Side-chain replacements in a minibinder against O-acetyl-ADP-ribose deacetylase

Target, a bacterial O-acetyl-ADP-ribose deacetylase: MAQVLASYRRPDGRVLEAVRGDITEEETDVIVNAANERLAHGGGVAGAIVRRGGREIQEESDRWVREHGPVPTGEAAITGAGRLRARHVVHAVGPRWGMGDEETLLARAVRSALERADEVGARSVAIPAISTGIFGFPKADGVRIIVRAVQEYLDAHPRSAISVLRLCDRDAETAELFAETLKALASPSG

Starting minibinder, 84 residues: SDNYSDLSQAFKEVVRRTNRELYAVRERFMARKGGAARRRALRQLRRVLRRALRQVDPNSEEGRAVRRYIRRMYQRKVDAVLAQ

Here is the predicted structure of the unmutated complex.
Amino acid sequence: MAQVLASYRRPDGRVLEAVRGDITEEETDVIVNAANERLAHGGGVAGAIVRRGGREIQEESDRWVREHGPVPTGEAAITGAGRLRARHVVHAVGPRWGMGDEETLLARAVRSALERADEVGARSVAIPAISTGIFGFPKADGVRIIVRAVQEYLDAHPRSAISVLRLCDRDAETAELFAETLKALASPSG
Amino acid sequence: SDNYSDLSQAFKEVVRRTNRELYAVRERFMARKGGAARRRALRQLRRVLRRALRQVDPNSEEGRAVRRYIRRMYQRKVDAVLAQ
């Protein structure tokens, strides 16, 4: 069962939540997958998404890549969600640690994911800690960049339908880092 | 403290290079799974770990922090190989 660790209501009324849980069980309109450029969903969050949501997610992903080529790092593609409770999966490709320009590419991947979610009119989105698993992005830095990128996106898109964004990870340390970051927003020194 | 941004530039480069090498081993295993491939991948991961740790002084606080980062990156790749 997902556990909300912290909640932050923005001045514009949109809500960010830090959640410890399995993102494949989220009931948001969109869930974001931590994908690779080939959209080959073999393990981690990506593997769980295909296992729980069904083969059609991988089949749509393969067709997408056949038609458009690999998804560049910092970009995102969208598919249906198969048997998942979400309506769509957005496959965001974050940086592998060591490739260079990782902080910029991570922020770009978050922006790309939210753009794809807005294209389908999503009112709610769940996002994992992109790149902090097997890709090796340091957790604390990655979490802060992700939250900042979400904040910047919402600031720049007042007409976005997104009203709830869930920063969701089943790893306790990662979920707590999201929660700490949101709490710091609620108690700014200035 | 595991705050990567506080590390010296030289140690940041060791961490970045090590992750590239570990990730490449995992990717080669994912392209050709099997018992022999798994054993080979685990040996290669260990070799990368040992090489990286030799570059980092174990007797300073910063060195110990970097070695913890390297071991965590290594363990994630080992876990990924074993899960297959």
């Amino acid at each position: 069962m997902a556990q909300v660790l912290a909640s932050y209501r923005r001045p514009d009324g949109r809500v960010l939540e830090a959640v410890r849980g399995d993102i494949t069980e989220e009931e948001t309109d969109v869930i974001v997958n931590a994908a690779n450029e080939r959209l080959a969903h073999g393990g981690g969050v990506a593997g769980a998404i295909v296992r729980r949501g069904g083969r059609e997610i991988q089949e749509e992903s393969d067709r997408w890549v056949r038609e458009h080529g690999p998804v560049p790092t910092g970009e995102a593609a969208i598919t249906g969600a198969g048997r998942l409770r979400a309506r769509h999966v957005v496959h965001a490709v974050g940086p592998r640690w060591g490739m260079g320009d990782e902080e910029t590419l991570l922020a770009r991947a978050v922006r790309s994911a939210l753009e794809r979610a807005d294209e389908v009119g999503a009112r709610s989105v769940a996002i994992p800690a992109i790149s902090t698993g097997i890709f090796g992005f340091p957790k604390a830095d990655g979490v802060r960049i992700i939250v900042r990128a979400v904040q910047e996106y919402l600031d720049a898109h007042p007409r976005s339908a997104i009203s709830v964004l869930r920063l969701c990870d089943r790893d306790a340390e990662t979920a707590e880092l999201f929660a700490e970051t949101l709490k710091a927003l609620a108690s700014p020194s200035g | 403290s595991d705050n990567y941004s506080d590390l010296s530039q030289a140690f940041k480069e060791v961490v970045r290079r090590t992750n590239r090498e570990l990730y490449a081993v995992r990717e080669r295993f994912m392209a050709r799974k099997g018992g022999a491939a798994r054993r080979r991948a685990l040996r290669q991961l260990r070799r990368v770990l040992r090489r990286a740790l030799r570059q980092v002084d174990p007797n300073s606080e910063e060195g110990r922090a970097v070695r913890r980062y390297i071991r965590r990156m290594y363990q994630r790749k080992v876990d990924a190989v074993l899960a297959q």

The site consists mostly of target loops, notably R96–G98 and G133–P138, which offer hydrophobic side chains and exposed backbone, with charged residues nearby. The binder meets them with helix 1, helix 3 and its N-terminal loop. Below, target residues are labelled as such, and all others are the binder's. Every structure here is a computed model, and every outcome is a prediction rather than a measurement.

1. Q: What does G35→P/R76→T, in helices 2 and 3, do to the starting design? A: Predicted affinity is much higher, and this becomes the working design. Position 35 has no steady target contact with either residue. R76 sits near the equally positive target K139, whereas neutral T76 just grazes target G133 and I134. Elsewhere, M30 now packs against target G42, and A80 against target I134. Relief of charge repulsion is a plausible reason, but neither replacement is tested alone.

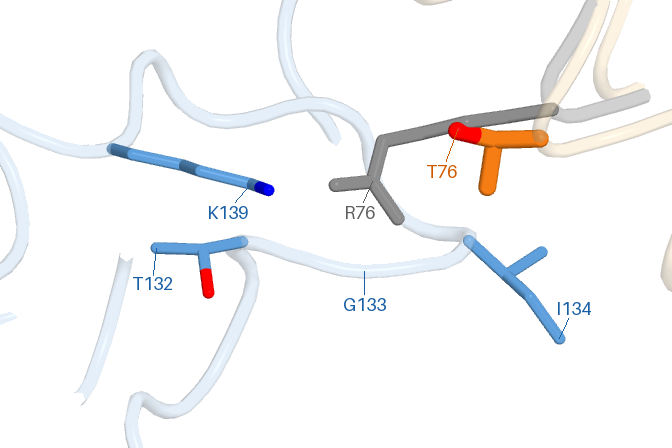
R76→T, with the old side chain in gray, the new one in orange, and target T132, G133, I134 and K139 in blue. These views use one predicted model apiece and draw its polar contacts as dashes; the discussion ignores those that don't recur across predictions.

2. Q: How does R16→M in helix 1 fare? A: It is predicted to diminish binding sharply. R16 lies against target W97 and G98 and forms a salt bridge with target E102. Methionine is long and flexible but uncharged, so the missing salt bridge may be the cause. The variant cannot be placed reliably on the target, and R16 stays.

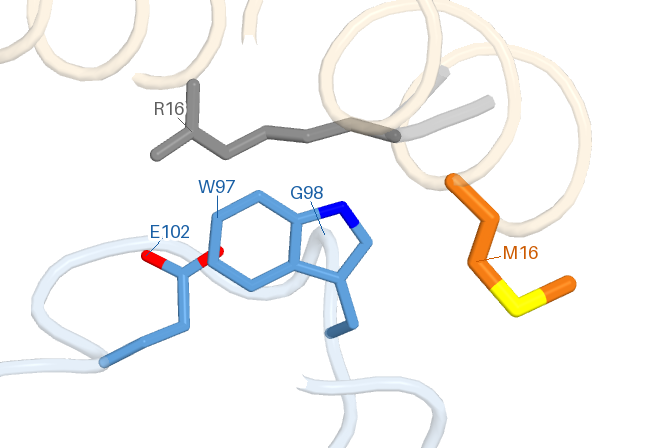
R16→M beside target W97, G98 and E102.

3. Q: What follows from S5→H in the N-terminal loop? A: The replacement is predicted to be neutral and is not kept. Serine only brushes target D141, and histidine brushes target D141 and R144. Such light contact suggests a peripheral position where neither side chain contributes much.

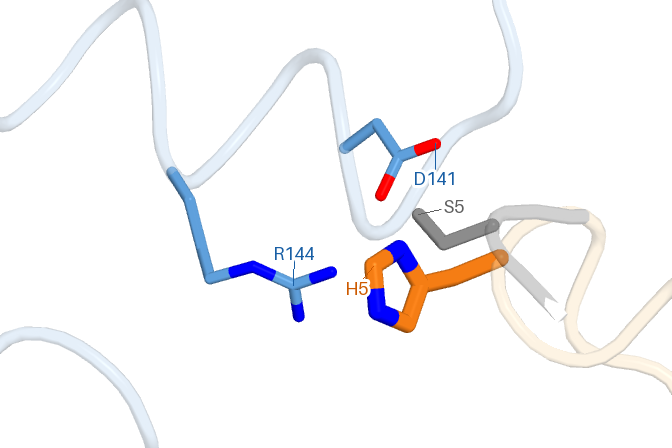
S5→H near target D141 and R144.

4. Q: What is the effect of M30→H in helix 1? A: This design is a far poorer predicted binder and is set aside. Methionine rests on target G42, while histidine finds no steady contact, and A80 also loses its packing with target I134. A flexible, nonpolar chain may fit against the exposed glycine backbone better than a rigid, polar ring.

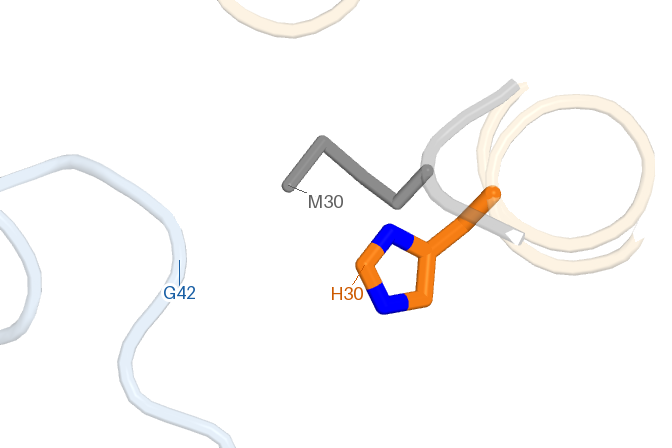
M30→H with target G42.

5. Q: How does V15→D/Y69→V, in helices 1 and 3, compare with the working design? A: It underperforms badly in silico and is dropped. V15 lightly touches target W97 and Y69 leans on target P138, but the variant has no dependable modeled position. A charge beside the tryptophan, a shorter reach toward the proline, or both could be responsible.

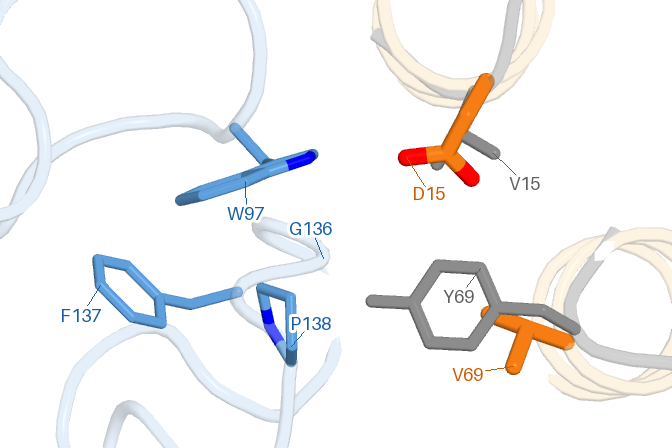
V15→D/Y69→V laid onto the earlier design's pose, with target W97, G136, F137 and P138.

6. Q: What happens with N19→Q in helix 1? A: Predicted affinity is much lower, so N19 remains. Asparagine hydrogen-bonds to the backbone of target W97 and F135, linking the two main loops. With glutamine, the binder's placement becomes uncertain. The amide is the same, but one extra methylene probably carries it out of register with those backbone partners.

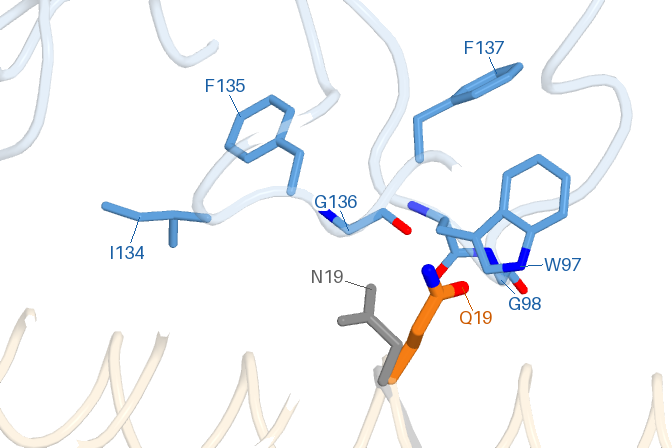
N19→Q laid onto the earlier design's pose, among target W97, G98 and I134–F137.

7. Q: What does R16→L in helix 1 do? A: It is predicted to be strongly deleterious and is not kept. No reliable complex emerges. Leucine could in principle pack beside target W97, but cannot pair with target E102. Together with the methionine result, this suggests that hydrophobic bulk is no substitute for arginine's charge and reach.

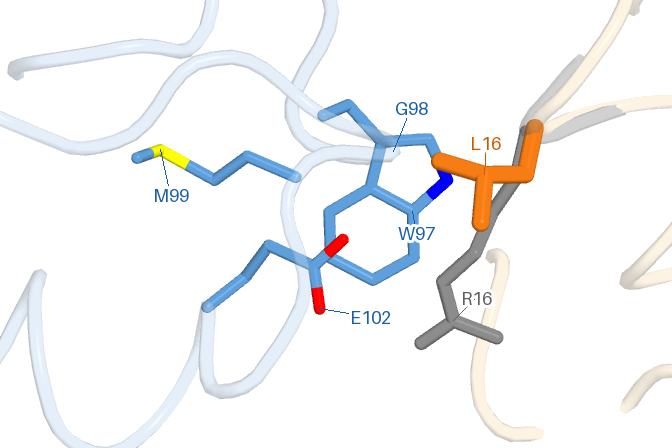
R16→L laid onto the earlier design's pose, near target W97, G98, M99 and E102.

8. Q: How does Y4→S/Q84→G, at the two ends of the chain, turn out? A: The pair is predicted to diminish binding greatly and is discarded. Y4 hydrogen-bonds to target W97 and sits against target W97 and P138, while Q84 hydrogen-bonds to the backbone of target G42. The variant cannot be positioned with confidence. Both replacements strip away most or all of a side chain, so either may account for the loss.

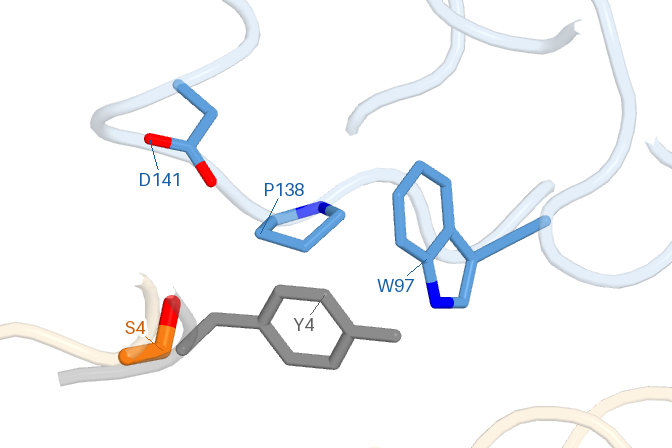
Y4→S laid onto the earlier design's pose, with target W97, P138 and D141.

9. Q: What comes of V48→L in helix 2? A: Predicted affinity is about the same, and V48 stays. Neither residue contacts the target steadily. The contacts of M30 with target G42 and A80 with target I134 disappear at no evident cost, so their loss alone may not explain design 4.

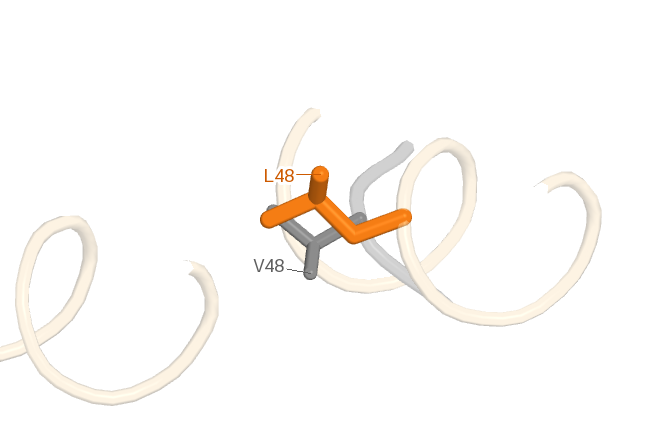
V48→L, with no target residue close enough to be drawn.

10. Q: How does N19→D/K77→F, in helices 1 and 3, fare? A: It is a poorer predicted binder and is not carried forward. In the working design, N19 bonds to the backbone of target W97 and F135, and K77 lies along target I134 and hydrogen-bonds to its backbone. The variant sits differently: D19 packs against target R96 and I134 and forms a salt bridge with that arginine, which F77 only grazes. These contacts apparently do not repay the lost backbone bonds, though the two replacements cannot be judged separately.

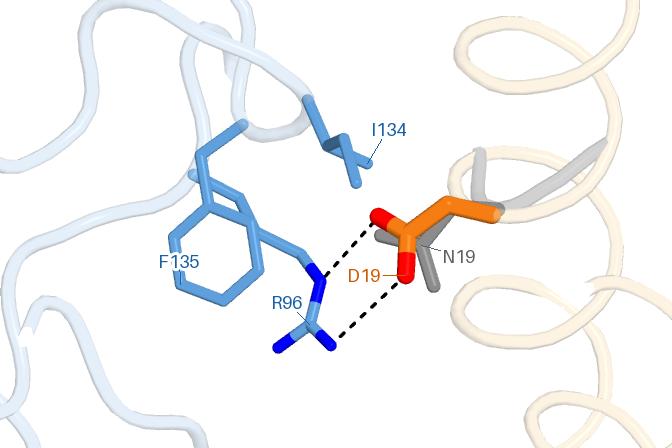
N19→D with the old binder laid onto the new pose, beside target R96, I134 and F135.

11. Q: What is the result of M30→Y in helix 1? A: The design underperforms by a wide margin in silico, and M30 is retained. Tyrosine does not keep methionine's contact with target G42, and A80 leaves target I134, although S5 gains a backbone hydrogen bond with target D141. Both rings tried here fare badly, which suggests that the position suits a slim, flexible chain.

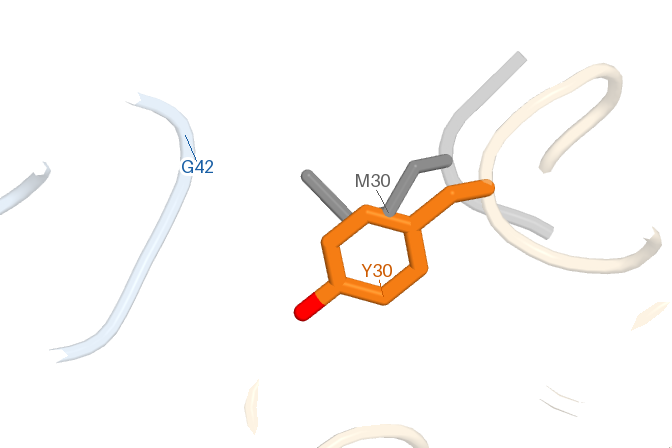
M30→Y with target G42.

12. Q: What does R72→H in helix 3 do? A: Predicted affinity is far lower, so R72 stays. Arginine lies near the positive target K139 but also forms a salt bridge with target E173. Histidine packs against target K139 without that bridge, and the M30 and A80 contacts are lost. The salt bridge may be worth more than relief from the neighboring like charge.

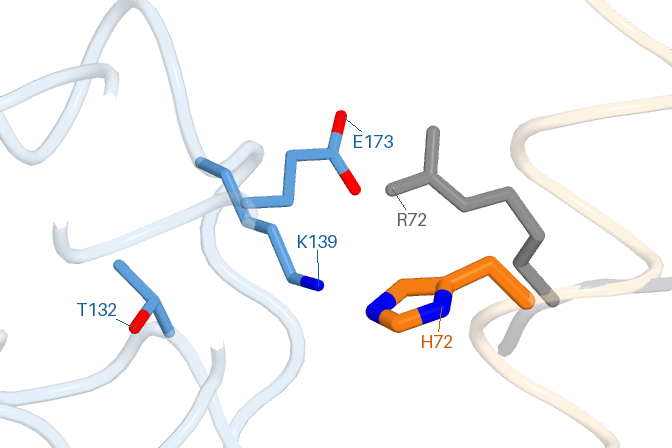
R72→H near target T132, K139 and E173.

13. Q: What happens with L7→F in the N-terminal loop? A: It is predicted to boost binding greatly and joins the working design. Neither leucine nor phenylalanine touches the target steadily, so the contacts do not explain the gain. The larger ring might steady the loop that carries Y4, but that is conjecture.

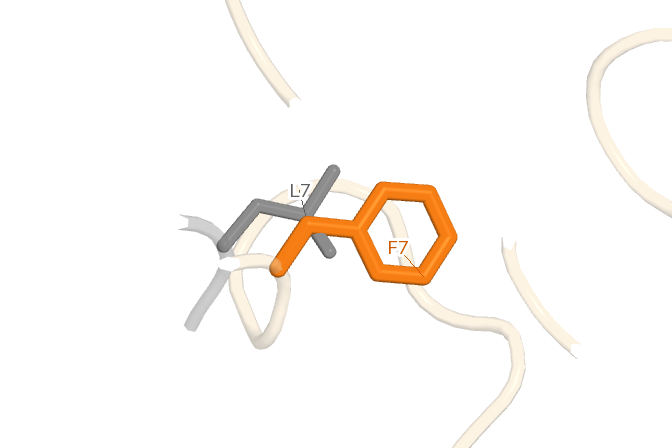
L7→F, with no target residue near enough to show.

14. Q: How does V15→N/R26→D, both in helix 1, compare? A: The pair is predicted to be highly deleterious and is dropped. V15 brushes target W97 and R26 rests on target I134, while the variant has no trustworthy placement. Asparagine makes position 15 polar, and aspartate lacks arginine's long hydrocarbon stem for packing. Either change could be the cause.

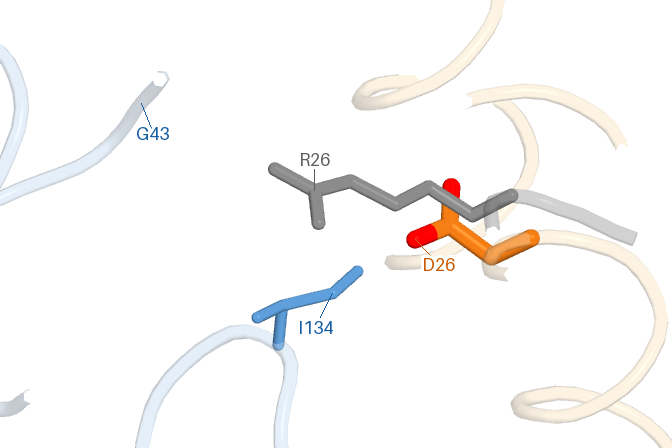
R26→D near target G43 and I134.

15. Q: What does N19→Q do now that the working design carries F7? A: It again gives a much poorer predicted binder and is rejected. N19 still bonds to the backbone of target W97 and F135, and glutamine again leaves the complex uncertain. The same result in two backgrounds supports the idea that side-chain length is critical here.

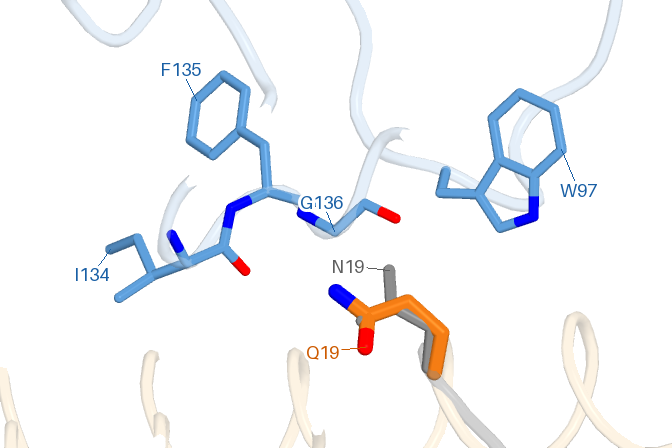
N19→Q laid onto the earlier design's pose, with target W97, I134, F135 and G136.

16. Q: What comes of R26→Y in helix 1? A: It outperforms the working design in silico and is carried forward. Both side chains pack against target I134, so the partner is unchanged. A broad aromatic face probably covers this nonpolar residue better than arginine's flexible stem.

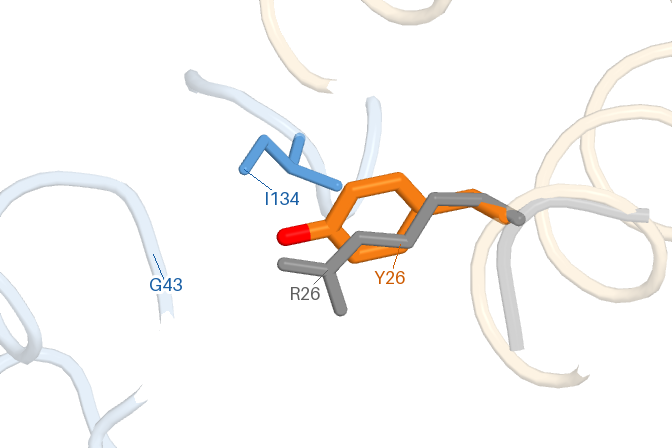
R26→Y near target G43 and I134.

17. Q: What is the effect of Y4→I in the N-terminal loop? A: Predicted affinity is lower, and Y4 stays. Isoleucine keeps the packing with target W97 and P138, and Y69 gains contact with target P138, so no lost partner explains the result. Tyrosine's flat ring may simply match those two rings better than a branched chain does.

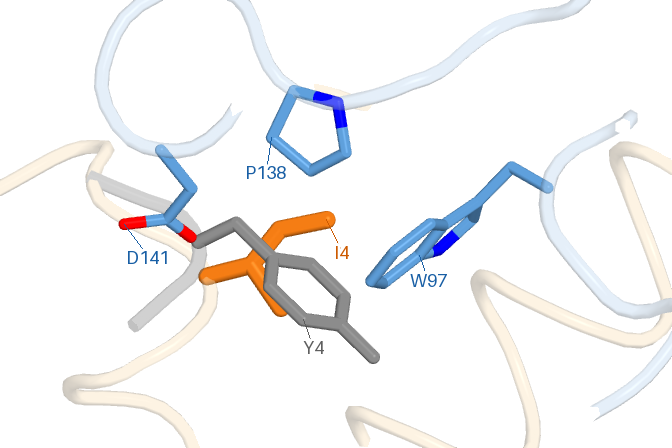
Y4→I beside target W97, P138 and D141.

The best design overall is design 16, which carries L7→F/R26→Y/G35→P/R76→T. It is a far better predicted binder than the start, and its interface is modeled with confidence.

Final sequence: SDNYSDFSQAFKEVVRRTNRELYAVYERFMARKGPAARRRALRQLRRVLRRALRQVDPNSEEGRAVRRYIRRMYQTKVDAVLAQ

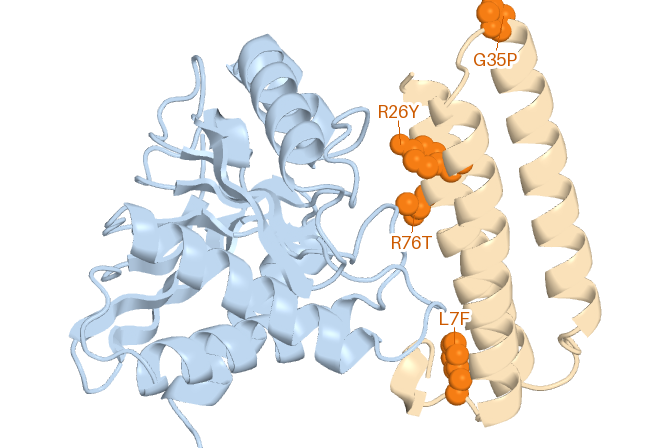
The whole final complex, with the target in pale blue, the binder in pale orange, and side chains that differ from the start as orange spheres.

Against this target, the predictions favor an interface carried by helix 1. The clearest preferences are a long, positive R16 to pair with target E102, the short amide of N19 to bond with the backbone of target W97 and F135, and a flexible, nonpolar M30 near target G42. Tyrosine is favored at position 26 against target I134, and at position 4 against target W97 and P138. Phenylalanine at 7 is preferred despite making no steady target contact, while P35 and T76 are supported only as a pair.

The final model also places R20 on target G98, Y23 on target R96, I134 and F135, E27 with target R38, K77 and A80 on target I134, and Q84 at target G42, though none of these is tested alone.

The predictions argue against hydrophobic substitutes at 16, a longer amide at 19, rings at 30, isoleucine at 4 and histidine in place of R72. Paired replacements also caution, less firmly, against polar residues at 15 and shorter side chains at 4, 26, 69 and 84. Overall, they favor keeping the backbone hydrogen bonds and salt bridges while covering the target's nonpolar loop residues with aromatic side chains.